# Mutating a nanobody against an Acidilobus protein

The target is a Nitrosopumilus output domain-containing protein from Acidilobus, possibly just one domain of it.

Target sequence: MLERGLRRAALGLLADLEVYFRETVGRGFVQYLMEDPVRAYRLAASRYPESLVRAALRAALRLGLGASSADVELAVEMLSTGIPSKFLALLNRAAQ

Starting nanobody: EVQLVESGGGLVQAGGSLRLSCVASGITGNLDFMAWYRQPPGNERDWVATIDGDSINYADSVKGRFTVSRDNAKNTLYLQMNSLEPEDTATYYCWDPDRNIWGQGTLVTVSS

Computed backbone of the complex, before any changes:
Amino acid sequence: MLERGLRRAALGLLADLEVYFRETVGRGFVQYLMEDPVRAYRLAASRYPESLVRAALRAALRLGLGASSADVELAVEMLSTGIPSKFLALLNRAAQ
Amino acid sequence: EVQLVESGGGLVQAGGSLRLSCVASGITGNLDFMAWYRQPPGNERDWVATIDGDSINYADSVKGRFTVSRDNAKNTLYLQMNSLEPEDTATYYCWDPDRNIWGQGTLVTVSS
Repeated sequence: MLERGLRRAALGLLADLEVYFRETVGRGFVQYLMEDPVRAYRLAASRYPESLVRAALRAALRLGLGASSADVELAVEMLSTGIPSKFLALLNRAAQ
Repeated sequence: EVQLVESGGGLVQAGGSLRLSCVASGITGNLDFMAWYRQPPGNERDWVATIDGDSINYADSVKGRFTVSRDNAKNTLYLQMNSLEPEDTATYYCWDPDRNIWGQGTLVTVSS
């Protein structure tokens, strides 16, 4: 029940991030995330609480790439520390 | 080590103008992406403007009054603020998200 509420808040934030990114950098959040994931993370975290940004990223990765929960958690954690490698690996796998 | 230093803040009457500078030191290469933020007293930091190469975006609250420019030879980002209002009172910060550094801020106070 609490997890569903957090997921709904995270999905709502994903929509807010799309608008915010179009205003601030001229591209939607998901598009920007694929181009420069570390900068996208930092831009999102400069506007919204980091816990919600991480939740929105998990939702974006699950919806966009169909990645496992374990892969998504690791990719988001690594992005939060400035390391894009797991996220990029997930993108590369999904492009197969 | 890379540092961002803002300057040019001060006290100004409503309707007045100020020009802020953000000097980047210790960098190699160009500043590709930079942003101006402001933090009004007692409030959260708000986005003001973004420069990304030749593309510049402004918050609705400052469009037409504020102008961002860049002098790459001096590694300096400028914020020209015209038609200032009391609601523009804030500490203004420049930000380089690629290097994950913020300046220390410069205070702008707009009196009525």

Residues are numbered sequentially along each chain, not by an antibody scheme. All structures and binding changes here are computed, not measured.

The site is mostly helical, running from target Tyr20 through a loop at Gly26 and Arg27 to Ser46. The nanobody's CDR2 meets target Thr24 and Arg27, its CDR1 meets target Val25, Arg39 and Leu43, and its CDR3 lies along target Arg39, Arg42, Leu43 and Ser46. Framework residues Tyr37 and Trp47 also reach the target.

Each step mutates the working design, the best one so far.

## Step 1: Aspartate 52 to histidine, asparagine 57 to lysine

These CDR2 mutations come out ahead in the prediction, and both are kept. Asp52 forms a salt bridge with target Arg27, whereas His52 hydrogen-bonds to target Arg27, Tyr32 and Arg39 and rests against that tyrosine. Lys57 touches target Thr24, as asparagine does. Nearby, binder Asp32 gains a salt bridge to target Arg39, while binder Phe33 loses target Leu43. Histidine's polar ring plausibly suits this patch, but neither mutation is tested alone.

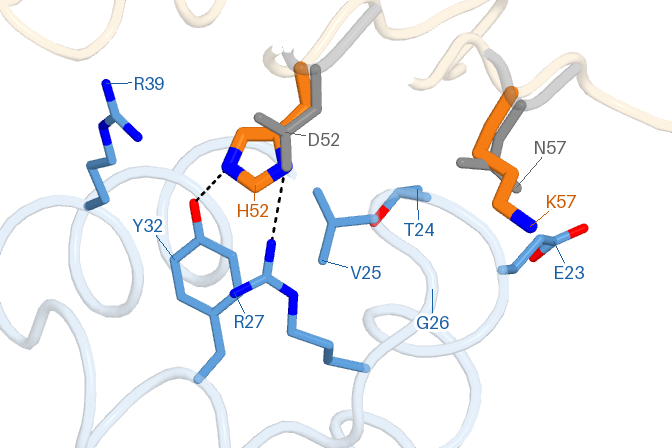
Aspartate 52 to histidine and asparagine 57 to lysine, with old side chains gray, new ones orange, and target residues including Thr24, Arg27 and Tyr32 blue. Only one of the repeated predictions is pictured each time, with dashes for its possible hydrogen bonds; only those that persist from model to model count as bonds in the text.

## Step 2: Asparagine 100 to tryptophan

This CDR3 variant is predicted to bind better and becomes the working design. Asn100 touches only target Arg42, while the broad indole also reaches target Tyr41 and Glu50. Binder Phe33 regains target Leu43. Covering more surface probably explains the gain in this setting.

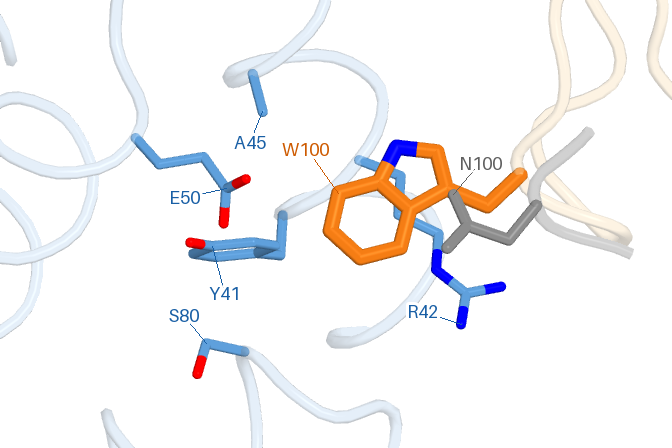
Asparagine 100 to tryptophan, beside target Tyr41, Arg42 and Glu50.

## Step 3: Aspartate 32 to leucine, threonine 50 to valine, histidine 52 to serine

The prediction puts this combination far behind, and it is dropped. The model cannot place the variant reliably, so only the old contacts offer clues. Leucine in CDR1 cannot form the salt bridge to target Arg39, valine lacks the hydroxyl that bonds to the backbone of target Thr24, and serine has no ring for target Tyr32. Any of these could contribute.

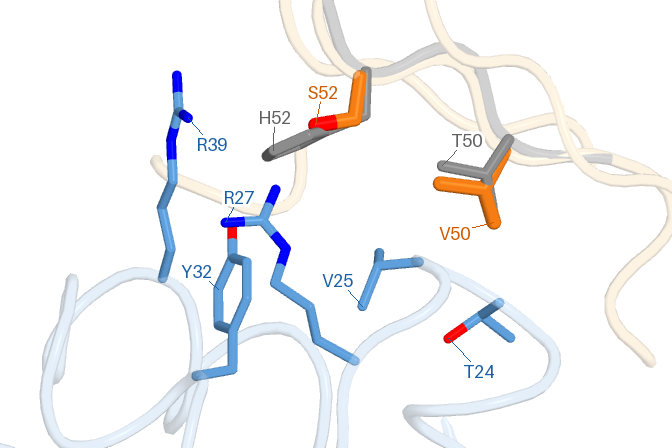
Histidine 52 to serine and threonine 50 to valine, overlaid on the earlier pose near target Thr24, Arg27 and Tyr32.

## Step 4: Lysine 57 to phenylalanine

Phenylalanine comes out ahead in the prediction and is carried forward. Lys57 by now lies against target Thr24 and Val25, and the ring extends that contact to target Gly26. Binder His52 picks up target Val25 but loses its hydrogen bond to target Arg27. A flat, nonpolar ring likely covers this helix end better than a flexible, charged chain.

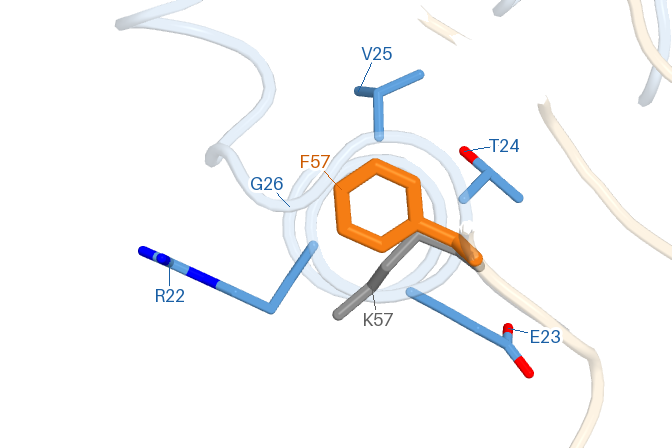
Lysine 57 to phenylalanine, with target Thr24, Val25 and Gly26.

## Step 5: Aspartate 32 to glutamate, phenylalanine 33 to leucine, threonine 50 to serine

Together these are predicted to bind far worse, so the working design stands. Although each swap is conservative, no dependable complex emerges. Glutamate lengthens the acid facing target Arg39, leucine removes the ring lying on target Val25, Arg39 and Leu43, and serine lacks threonine's methyl group. Exact shape may matter here, though the effects cannot be separated.

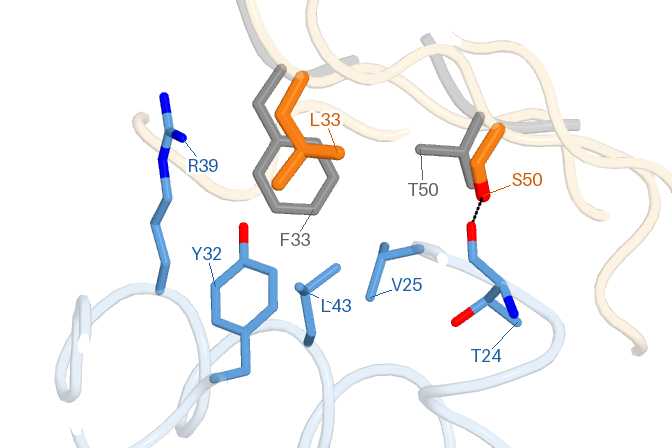
Phenylalanine 33 to leucine and threonine 50 to serine, near target Thr24, Val25, Arg39 and Leu43.

## Step 6: Threonine 50 to asparagine

This CDR2 mutation falls far behind in the prediction and is discarded. Both side chains hydrogen-bond to the backbone of target Thr24, so the contacts do not explain the loss. Keeping a hydrogen bond does not guarantee an equally good fit.

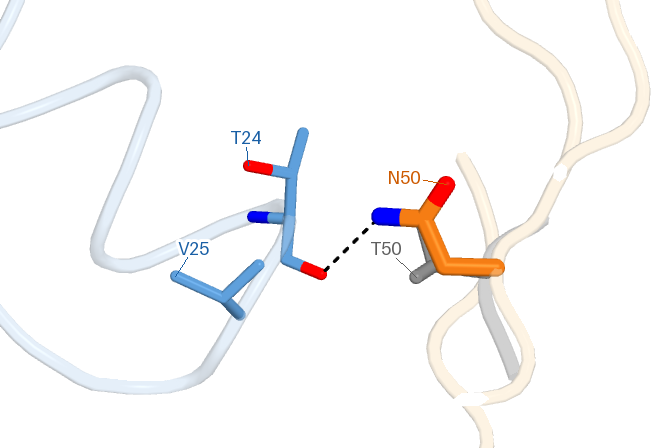
Threonine 50 to asparagine, next to target Thr24 and Val25.

## Step 7: Phenylalanine 33 to leucine, proline 97 to isoleucine, aspartate 98 to serine

Predicted binding is far worse, and none of the three is kept. The variant's placement is uncertain. It gives up the Phe33 ring, the charge that pairs Asp98 with target Arg39, and a proline whose backbone bonds to target Arg42. Packing, charge or loop shape could each be responsible.

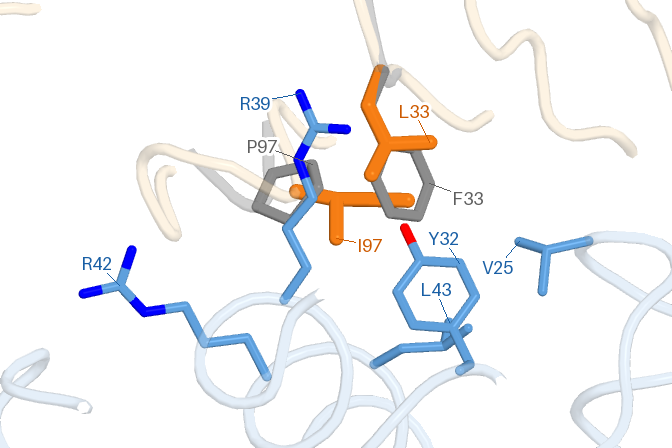
Phenylalanine 33 to leucine and proline 97 to isoleucine, laid onto the earlier pose by target Val25, Arg42 and Leu43.

## Step 8: Proline 97 to phenylalanine

The prediction comes out about level, so proline stays. Phe97 preserves the backbone hydrogen bond to target Arg42 and lays its ring across target Arg42, Leu43 and Ser46. However, binder Trp95 loses target Arg42 and Leu43, and binder Trp100 trades target Tyr41 for Ala45. The rings at 95 and 97 seem to compete for one surface, which would cancel the gain.

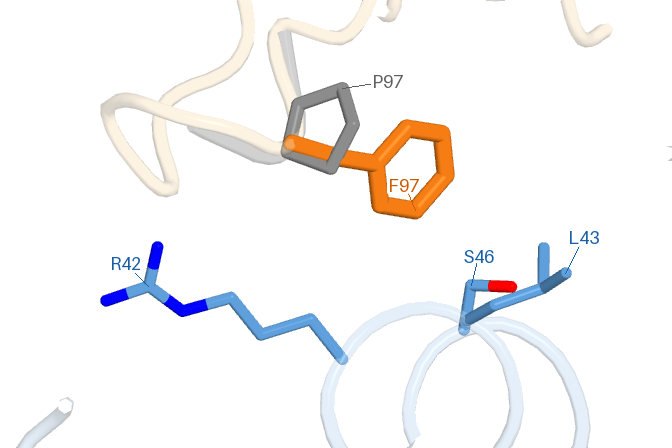
Proline 97 to phenylalanine, with target Arg42, Leu43 and Ser46.

## Step 9: Aspartate 98 to tyrosine

Tyrosine is predicted to bind far worse and is set aside. In CDR3, Asp98 forms a salt bridge with target Arg39 and a backbone hydrogen bond with target Arg42, whereas the variant finds no convincing position. A small acid suits these arginines, so the lost charge, the added bulk or both may be to blame.

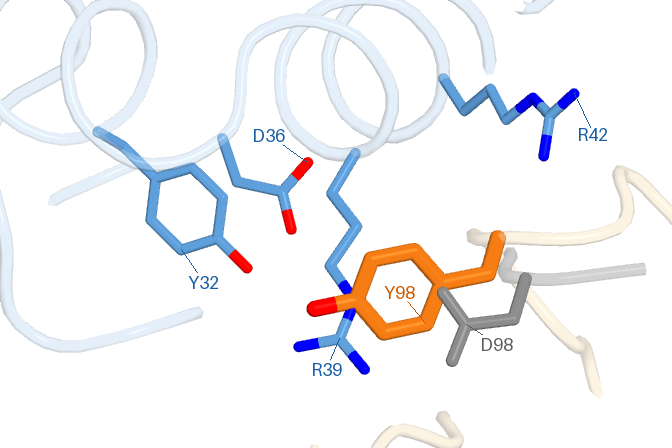
Aspartate 98 to tyrosine, superimposed on the earlier pose near target Asp36, Arg39 and Arg42.

## Step 10: Threonine 50 to valine

On its own, this mutation lands far behind in the prediction, and threonine remains. The modelled complex is unreliable. Valine has nearly threonine's shape, with a methyl in place of the hydroxyl, which suggests that the hydrogen bond to the backbone of target Thr24 matters. This mutation alone could account for step 3.

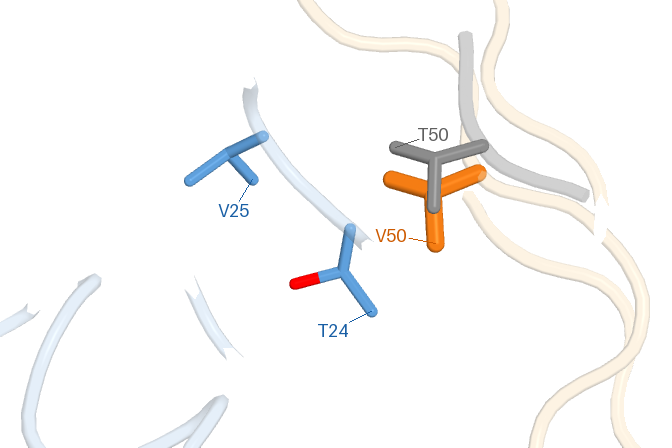
Threonine 50 to valine, beside target Thr24 and Val25.

## Step 11: Asparagine 30 to glycine, histidine 52 to tyrosine, tryptophan 100 to asparagine

The model predicts far worse binding, leaving the working design unchanged. It offers no trustworthy arrangement to inspect. Asn30 has no stable target contact, though glycine could loosen CDR1. Tyrosine may be too large for histidine's place against target Val25 and Tyr32, and Asn100 undoes step 2. The cause remains open.

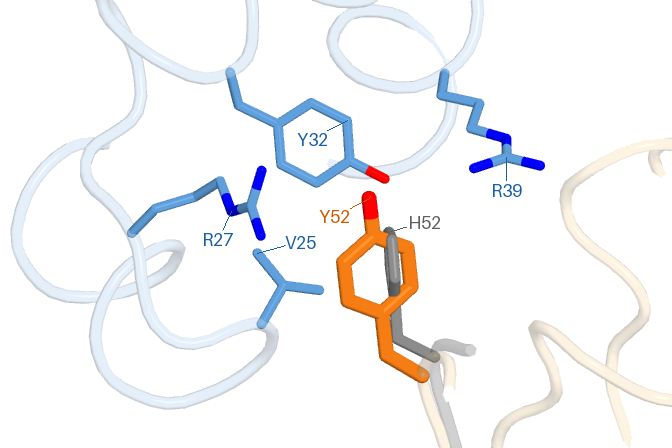
Histidine 52 to tyrosine, among target Val25, Arg27, Tyr32 and Arg39.

## Step 12: Tryptophan 95 to threonine

This CDR3 variant comes out far behind in the prediction and is not retained. Trp95 covers target Arg42, Leu43 and Ser46, and with threonine the model cannot settle on a binding position. The short side chain presumably leaves that partly hydrophobic patch bare.

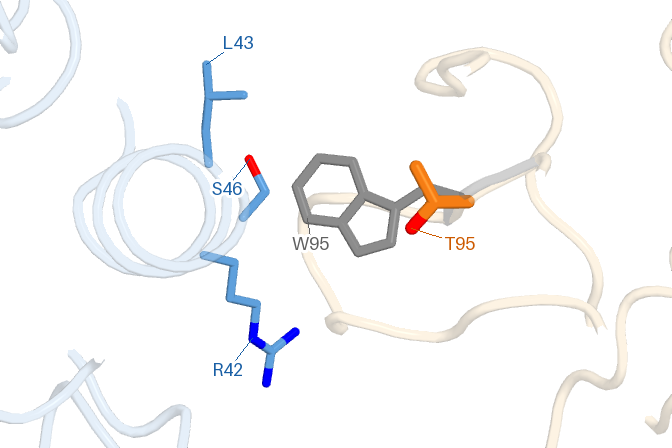
Tryptophan 95 to threonine, overlaid on the earlier pose with target Arg42, Leu43 and Ser46.

## Step 13: Phenylalanine 57 to asparagine, proline 97 to leucine, tryptophan 100 to asparagine

This set is predicted to bind far worse and is dropped. Asn57 keeps target Thr24 but loses target Val25 and Gly26, Asn100 only grazes target Arg42, and binder Trp102 leaves target Ser46. Leu97 keeps the backbone bond and adds contact with target Arg39, Arg42 and Leu43, apparently without making up for the losses.

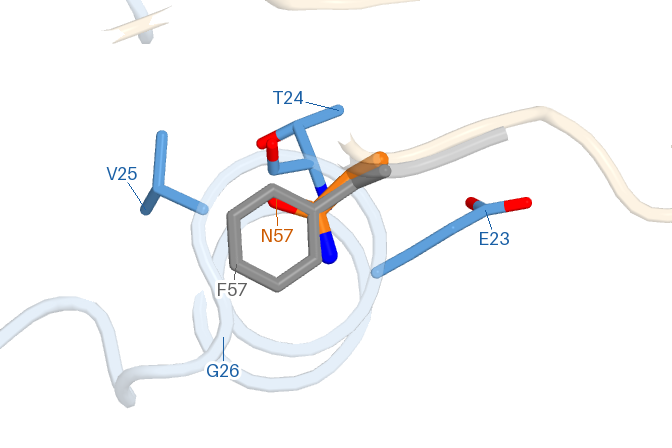
Phenylalanine 57 to asparagine, near target Thr24, Val25 and Gly26.

## Step 14: Threonine 50 to leucine, phenylalanine 57 to asparagine, tryptophan 100 to tyrosine

The working design stays, as this variant trails far behind in the prediction. Its contacts cannot be read with confidence. Leucine has no hydroxyl for the backbone of target Thr24, echoing step 10, but the smaller side chains at 57 and 100 may also cost packing.

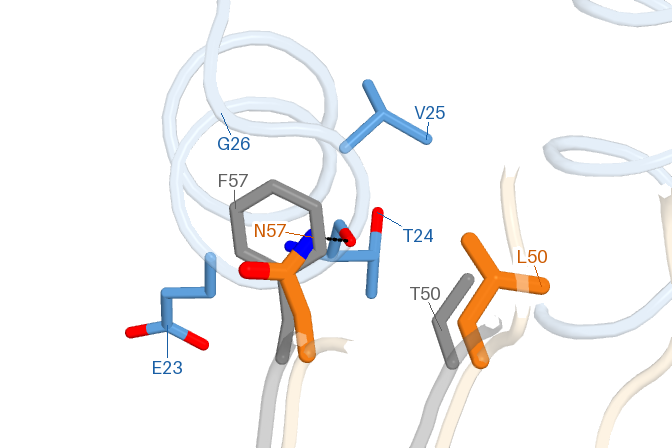
Phenylalanine 57 to asparagine and threonine 50 to leucine, with target Glu23 through Gly26.

## Step 15: Tryptophan 95 to threonine, proline 97 to phenylalanine, tryptophan 100 to asparagine

This combination is predicted to bind better, and all three mutations enter the working design. Thr95 makes no lasting target contact, while Phe97 takes over target Arg42, Leu43 and Ser46 and keeps the backbone bond. Asn100 touches only target Arg42, and binder Asp32 loses its salt bridge.

In the earlier predictions, Thr95 alone is very costly and Phe97 alone is neutral. A likely reading is that phenylalanine covers the vacated patch while threonine gives it room. The share due to Asn100 is not isolated.

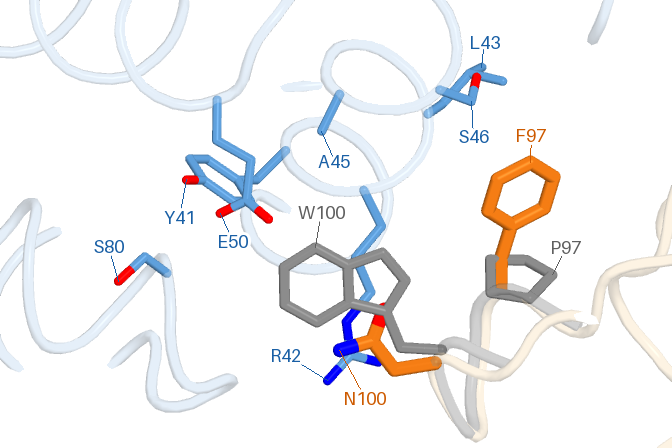
Tryptophan 100 to asparagine and proline 97 to phenylalanine, by target Tyr41, Arg42, Leu43 and Ser46.

## Step 16: Aspartate 98 to asparagine

Asparagine comes out far behind in the prediction, so aspartate is kept. No reliable complex is found. The amide is about the same size as the acid but cannot form a salt bridge with target Arg39. Together with step 9, this points to charge as the important feature.

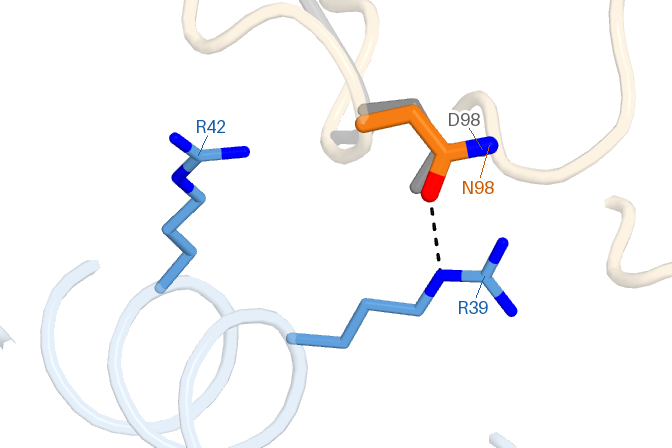
Aspartate 98 to asparagine, with target Arg39 and Arg42.

## The resulting design

The best design comes from step 15 and is predicted to bind far better than the start, with a confidently modelled interface. Its net mutations are aspartate 52 to histidine, asparagine 57 to phenylalanine, tryptophan 95 to threonine and proline 97 to phenylalanine.

Final nanobody: EVQLVESGGGLVQAGGSLRLSCVASGITGNLDFMAWYRQPPGNERDWVATIHGDSIFYADSVKGRFTVSRDNAKNTLYLQMNSLEPEDTATYYCTDFDRNIWGQGTLVTVSS

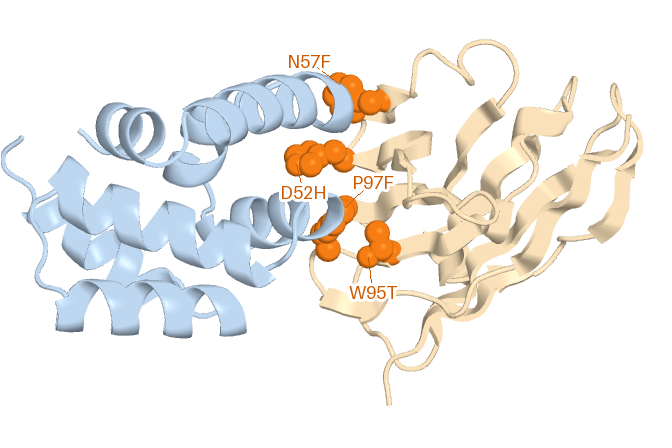
The whole final complex, with the target pale blue, the binder pale orange and side chains that differ from the start as orange spheres.

## What this target wants from a binder

The predictions favor two polar anchors on the binder: Thr50, with its hydroxyl on the backbone of target Thr24, and Asp98, with its negative charge at target Arg39.

Around them, they favor rings. Phe57 covers target Thr24 to Gly26, and His52, introduced only as part of a pair, offers packing and a hydrogen bond to target Tyr32. Target Arg42, Leu43 and Ser46 appear to want one aromatic side chain, from position 95 or 97. The best design uses Phe97 with Thr95 and Asn100, while Trp100 helps alongside Trp95 and Pro97. Phe33 seems worth keeping, though it is only ever replaced in combinations. Framework Tyr37, Trp47 and Trp102 also contact the target but are untested.

The predictions argue against replacing Thr50, even with a similar shape or another hydrogen bonder, against neutralizing Asp98, and against shrinking Trp95 unless another ring takes over its patch.